Student: How does an antibody grip a helical surface where acidic and basic side chains are interspersed with nonpolar ones? The target is a Sel1 repeat family protein from Verrucomicrobiales, possibly a single domain of it.

Target sequence: MSTEVKAMKEKALSGDASAQLFLGQSYQRGSGVEKDLDEAIKWLRMSADQGNVYAPHILKKLEKNSESKPVGELDK

Starting Fv: VH: QVQLQQSGAELVRPGTSVKMSCKAAGYTFTAYDIGWIKQRPGHGLEWIGDIDPSDGETNYNEKFKVKATLTADTSSVTAYMQLSSLTSEDSAIYYCTRRGWGTLDYWGQGTLVTVSA VL: DIVMTQSPSSLAMSVGQKVTLSCKSSQSLPRRSKRIRRFAWYQQKPGQSPKMLVYFATIRFSGVPDRFIGSGSGTDFTLTISSVQAEDLADYFCQQRSRNLVTFGAGTKLELK

Predicted structure:
Amino acid sequence: MSTEVKAMKEKALSGDASAQLFLGQSYQRGSGVEKDLDEAIKWLRMSADQGNVYAPHILKKLEKNSESKPVGELDK
Amino acid sequence: QVQLQQSGAELVRPGTSVKMSCKAAGYTFTAYDIGWIKQRPGHGLEWIGDIDPSDGETNYNEKFKVKATLTADTSSVTAYMQLSSLTSEDSAIYYCTRRGWGTLDYWGQGTLVTVSA
Amino acid sequence: DIVMTQSPSSLAMSVGQKVTLSCKSSQSLPRRSKRIRRFAWYQQKPGQSPKMLVYFATIRFSGVPDRFIGSGSGTDFTLTISSVQAEDLADYFCQQRSRNLVTFGAGTKLELK
């Protein structure tokens, strides 16, 4: 985990919605941390639930992409 | 504060149509889909379909594909459902819901439709 | 189609008792990953619209008391109420979403003695 991602994780744990968005996107992309879509969805959902305006759009795109894939093959 | 406010109860005759509304507040309307649910006593909850307000894309339960028409108007922040060719089987409470990641996290108060000869 | 079977259909409990509600799917629910399932529990009190209690099978929605505990995977899911309160009188529904299909269980009616 990169120094930048570690710092943002501390802010995200304290409830910072923008940091939660950043961390969610970092897990989504594998940027500064190993890609993990489950962690991405978790952090993006927390950010969205706090009213972040970008997080819900990212979540919706991720959901629609996963629904277009064959059953049993999710985000590989 | 997320809120879905639905239009009032409808008393209608068989063979007619009804259109109900679901006005959203407290969140970015285009960021979430709106789902519609039918509830009849003794029949539980039935999913009718969803609409994406950002582009109008719909996804229907095959059972309701001819019965229901979903639309959304971003300028009024309102989703709509029209039910056509009403029969007594359409007498129910109809809910709109906000869909997030496959779950229905906020629900309107419901619109009662009574189809009576 | 995926059928969601809830049990029991109804039960009566005293305040403070532990309750476990069951929901079984006719097929193993597709997963995005090992931890996320498109499965939720809803509570509907008399005269009210449903409210989401638990999403992703195990995560409590905002404002839901700690006594509501979701668990399960594959075909078997449970909602546990660790210490039933008077305000928990309601119908409880499970719900899944897969292949753009949403299905609900028939519900469990919780009554208080």

Tutor: Burying a charge costs it water, so the antibody has to offer compensating partners while also fitting the nonpolar surface. Every structure and binding effect here is a computational prediction, with nothing measured. Numbering runs sequentially along each chain; antibody residues carry VH or VL, and unprefixed residues belong to the target. Each step is compared with the baseline, the best design so far.

Student: What does VH Y32->L do in CDR-H1?

Tutor: It is computed to be strongly unfavorable. The tyrosine rests against target P56, whereas the leucine variant yields no reliable pose, so its contacts cannot be read. Aromatic faces often pair well with proline rings, and a branched leucine may be a poor substitute. Tyrosine stays.

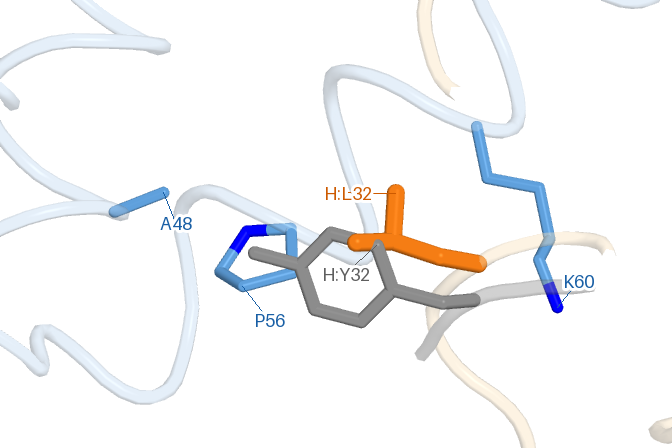
VH Y32->L near target A48, P56 and K60, with the old side chain gray, the new one orange and target residues blue. In every panel, a dashed line is a polar contact in that particular model; a bond that most other predictions lack is treated as absent in the text.

Student: And VH T103->V, in CDR-H3?

Tutor: The calculation is indifferent to it. Valine keeps threonine's shape while replacing its hydroxyl with a methyl, and either residue only grazes R45. The hydroxyl seems to contribute little in this setting, and the baseline is unchanged.

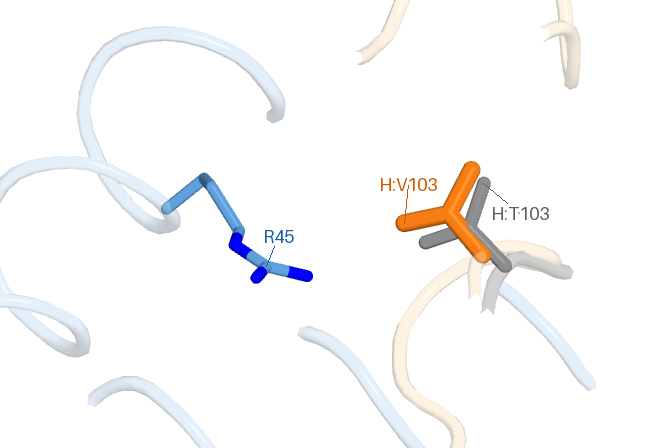
VH T103->V beside target R45.

Student: How does VL R38->S fare in CDR-L1?

Tutor: That variant is a poorer predicted binder. The arginine forms a hydrogen bond to S66 and a salt bridge with E67; serine makes no lasting contact with the target. Reaching that acidic stretch probably takes a long, positively charged side chain, so arginine is kept.

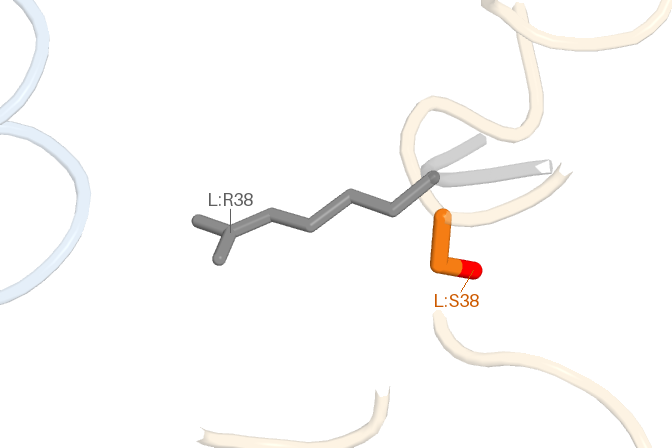
VL R38->S, with the old binder overlaid on the new pose and no target residue near enough to draw.

Student: What about VL R35->H in the same loop?

Tutor: Predicted binding is essentially unchanged. Arginine's salt bridges with D36 and D38 give way to a backbone hydrogen bond to D38. Those ion pairs may be worth little, as often happens when water competes for the charges. The mutation is not adopted.

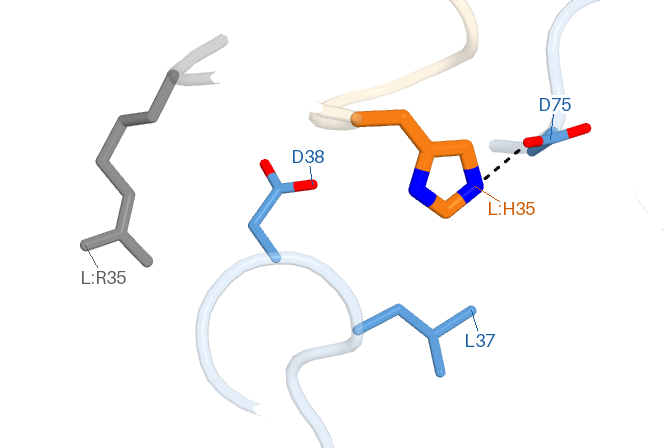
VL R35->H with target L37, D38 and D75, the old binder overlaid on the new pose.

Student: What happens with VH W101->Y, in CDR-H3?

Tutor: This design is expected to be a stronger binder, and it becomes the baseline. Tryptophan lies against I41, L62 and E63, with a backbone hydrogen bond to E63. Tyrosine retains all that and also touches L59, so the smaller ring may sit better in this largely nonpolar patch. Elsewhere, VL R97 gains a salt bridge with E63, while VH R99 loses its pairing with E67 and VL R35 its pairing with D38.

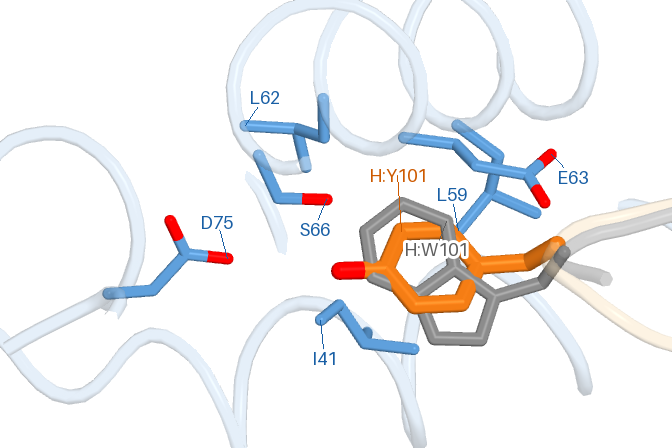
VH W101->Y among target I41, L59, L62, E63, S66 and D75.

Student: With that tyrosine in place, what does the neighboring VH G100->L do?

Tutor: It is favored by the calculation, so the baseline now carries VH L100 and VH Y101. Glycine offers only a backbone hydrogen bond to R45. Leucine preserves it and nestles against R45, P56 and L59, plausibly filling space that glycine leaves empty. Other contacts shift too: VH D55 pairs with K64 and VL K34 with D36, while VH Y101 loses its backbone bond to E63.

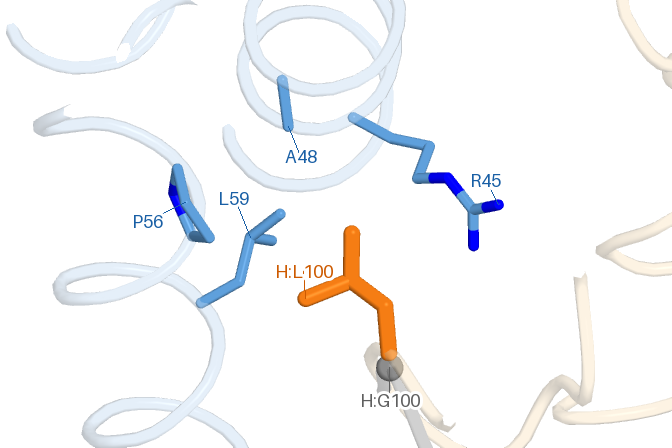
VH G100->L with target R45, A48, P56 and L59.

Student: How about VL K34->H, back in CDR-L1?

Tutor: The computed effect is neutral. Lysine pairs with D36 and leans on D38, whereas histidine contacts D75 and hydrogen-bonds to it. Trading one acidic partner for another may simply balance out. Lysine remains.

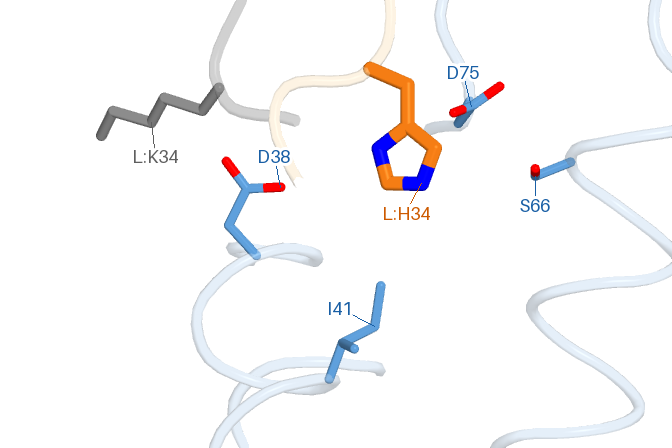
VL K34->H with target D38, I41, S66 and D75, the old binder overlaid on the new pose.

Student: What comes of VL F56->R in CDR-L2?

Tutor: A much weaker binder is expected, so phenylalanine stays. Its ring lies against I41 and R45. Arginine still touches I41 and gains a salt bridge with D38, but gives up R45, and across the interface VH D55 and VH E57 lose their pairing with K64. I infer that a new ion pair cannot replace the ring's fit, particularly when it puts positive charge near R45.

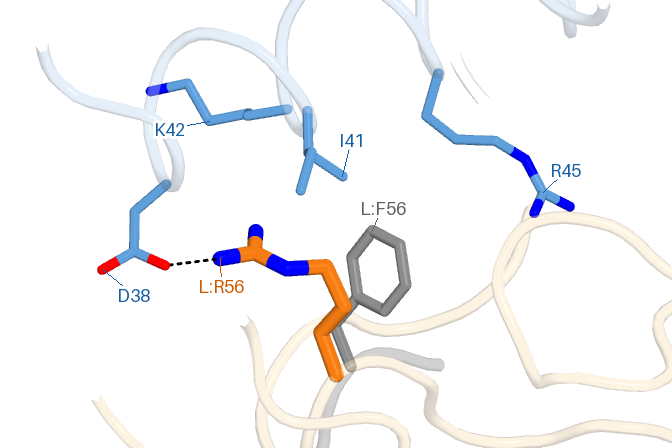
VL F56->R with target D38, I41, K42 and R45.

Student: And VL I36->Y, in CDR-L1?

Tutor: The calculation finds no real difference. Isoleucine touches D38, I41 and K42, and its backbone hydrogen-bonds to D38. Tyrosine contacts only D38, again with a hydrogen bond. A new salt bridge from VL R37 to D38 may help offset the lost packing. The baseline holds.

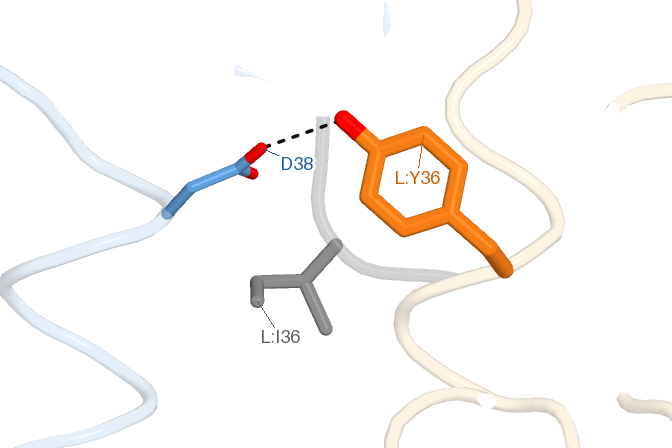
VL I36->Y beside target D38, the old binder overlaid on the new pose.

Student: What does VH Y101->L do in CDR-H3?

Tutor: It is computed to be unfavorable. Tyrosine spans I41, L59, L62 and E63, while leucine packs against L59 alone, though the backbone bond to E63 returns. Being hydrophobic is apparently insufficient here. The patch seems to suit a broad ring, with tyrosine fitting better than tryptophan, and tyrosine is retained.

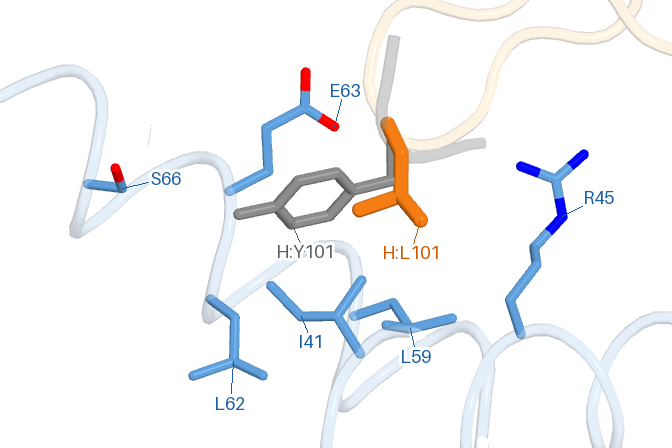
VH Y101->L among target I41, R45, L59, L62, E63 and S66.

Student: What is predicted for VL S33->Y in CDR-L1?

Tutor: It comes out about level with the baseline. Serine has no persistent contact, and tyrosine reaches L37, I41, S66 and L74. Meanwhile VL K34 loses D36, VL R35 leaves L74 and pairs with D36, and VL R38 loses its packing against E63. The rearrangement may cancel what the ring adds, so a longer contact list need not mean a better design. Serine stays.

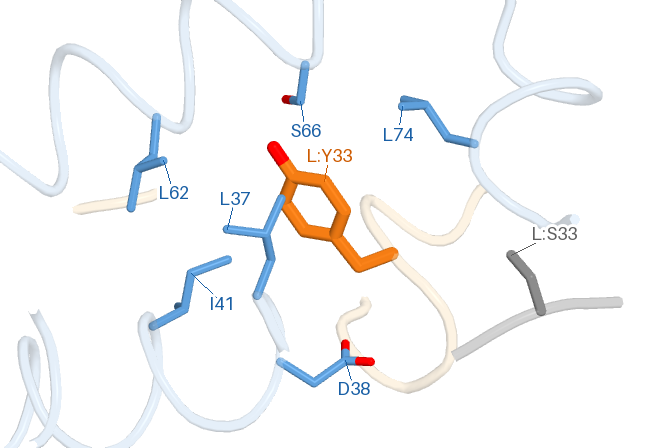
VL S33->Y with target L37, D38, I41, L62, S66 and L74, the old binder overlaid on the new pose.

Student: How does VH Y32->E do in CDR-H1?

Tutor: The calculation disfavors it. Glutamate still touches P56, as tyrosine does, but neighboring VH A31 loses its contact with that proline. Since leucine also fares badly, the aromatic ring is probably what this spot prefers, and it is kept. The contacts don't explain why leucine suffers more.

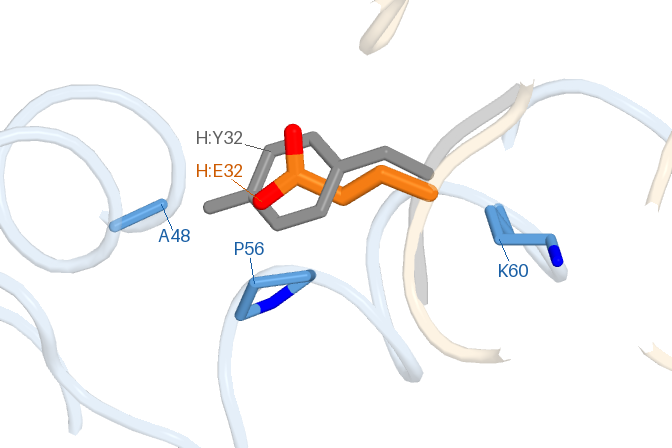
VH Y32->E near target A48, P56 and K60.

Student: What about VH L100->Q in CDR-H3?

Tutor: It is an equally good predicted binder, near enough, and leucine stays. Glutamine keeps the backbone bond and packing with R45 but lets go of P56 and L59, while VH R99 regains E67. That suggests leucine's nonpolar contacts are not essential, and that a polar side chain of similar size can serve.

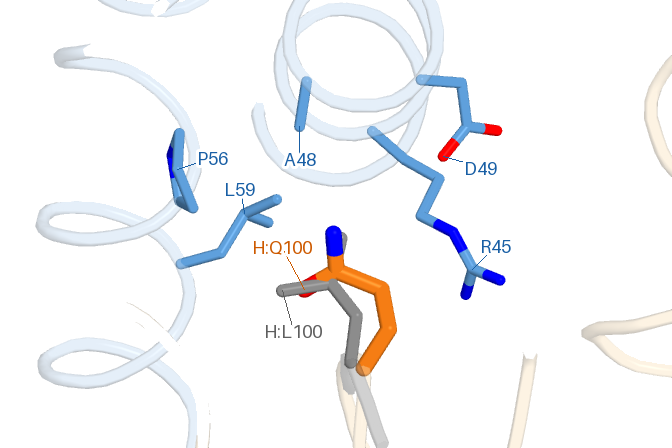
VH L100->Q with target R45, A48, D49, P56 and L59.

Student: And a charge there, VH L100->D?

Tutor: This is also computed to be neutral. Aspartate keeps the R45 contacts and adds a salt bridge to it, but loses P56 and L59 and sits close to the like charge of D49. VH D105 also loses its own bridge to R45. The gains and costs plausibly cancel, and the baseline keeps leucine.

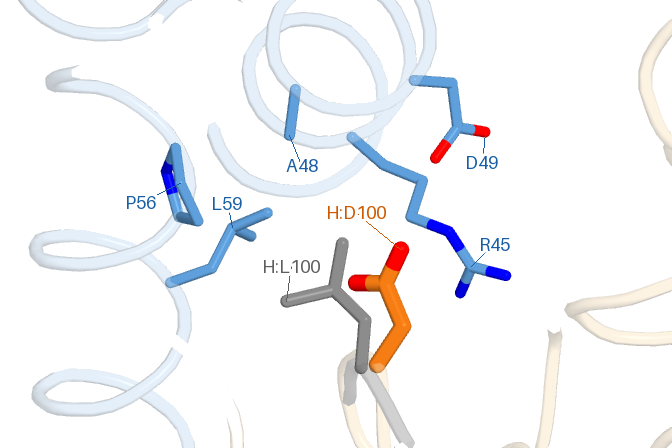
VH L100->D with target R45, A48, D49, P56 and L59.

Student: What does VH T30->E change in CDR-H1?

Tutor: Nothing appreciable in predicted binding. Both residues hydrogen-bond to K60 through the backbone, and the added carboxylate forms no salt bridge. A main-chain contact can survive a change of side chain, which likely explains the tolerance. Threonine remains.

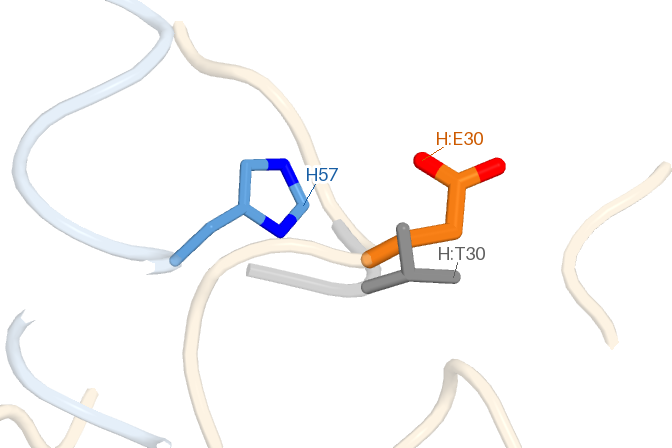
VH T30->E near target H57.

Student: How does VH L100->W fare in CDR-H3?

Tutor: It is a far poorer predicted binder, and it is not kept. Tryptophan lies against I41 and R45, losing leucine's contacts with P56 and L59 along with the backbone bond to R45. VH D55 and VH E57 also part from K64. Glutamine and aspartate tolerate losing P56 and L59, so the likelier cause is bulk that dislodges the backbone bond, which every other residue tried here maintains.

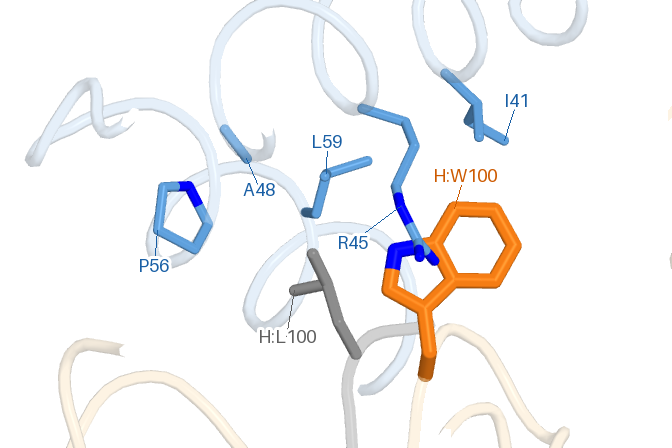
VH L100->W with target I41, R45, A48, P56 and L59.

Student: And VL I36->M, in CDR-L1?

Tutor: The calculation shows no preference, so isoleucine stays. Methionine holds none of its contacts with D38, I41 and K42, but VL R37 now pairs with D38 and touches I41. As with tyrosine here, the neighbor seems able to compensate.

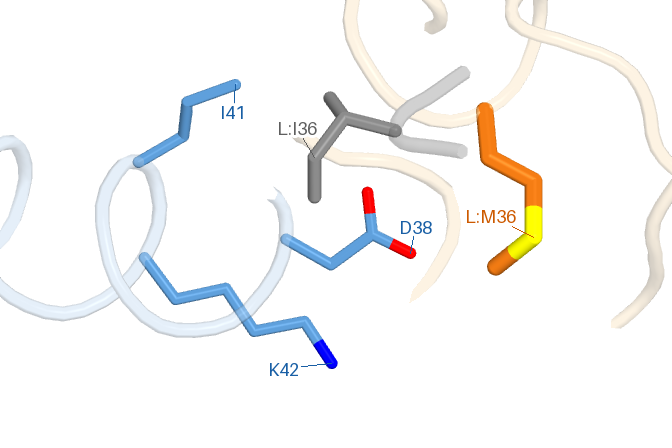
VL I36->M with target D38, I41 and K42.

Student: Which design is best overall?

Tutor: The one carrying VH W101->Y and VH G100->L. It is expected to be a much stronger binder than the start, and its interface is modelled with confidence.

Its sequence: VH: QVQLQQSGAELVRPGTSVKMSCKAAGYTFTAYDIGWIKQRPGHGLEWIGDIDPSDGETNYNEKFKVKATLTADTSSVTAYMQLSSLTSEDSAIYYCTRRLYGTLDYWGQGTLVTVSA VL: DIVMTQSPSSLAMSVGQKVTLSCKSSQSLPRRSKRIRRFAWYQQKPGQSPKMLVYFATIRFSGVPDRFIGSGSGTDFTLTISSVQAEDLADYFCQQRSRNLVTFGAGTKLELK

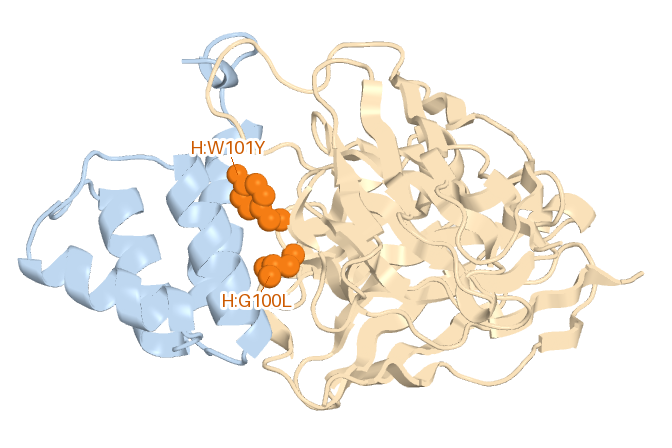
The final complex, with the target pale blue, the binder pale orange and the side chains that differ from the start as orange spheres.

Student: So what does this target want from a binder?

Tutor: The predictions favor aromatic rings on its nonpolar surface: tyrosine at VH 101 against I41, L59 and L62, tyrosine at VH 32 against P56, and phenylalanine at VL 56 against I41 and R45. At VH 100 they favor a medium-sized side chain that preserves the backbone bond to R45, with leucine, glutamine and aspartate doing comparably.

They also favor arginine at VL 38, which faces E63 and E67 in the final model alongside VL R97. The acidic VH D52, VH D55 and VH E57 meet the K60 and K64 patch, though no step mutates them. VL 33 through 36, VH 30 and VH 103 tolerate the substitutions tried without gaining from them.

The changes to avoid, by these predictions, are replacing those rings with the aliphatic or charged residues tried, shortening VL R38 to serine, and either leaving VH 100 as glycine or crowding it with tryptophan.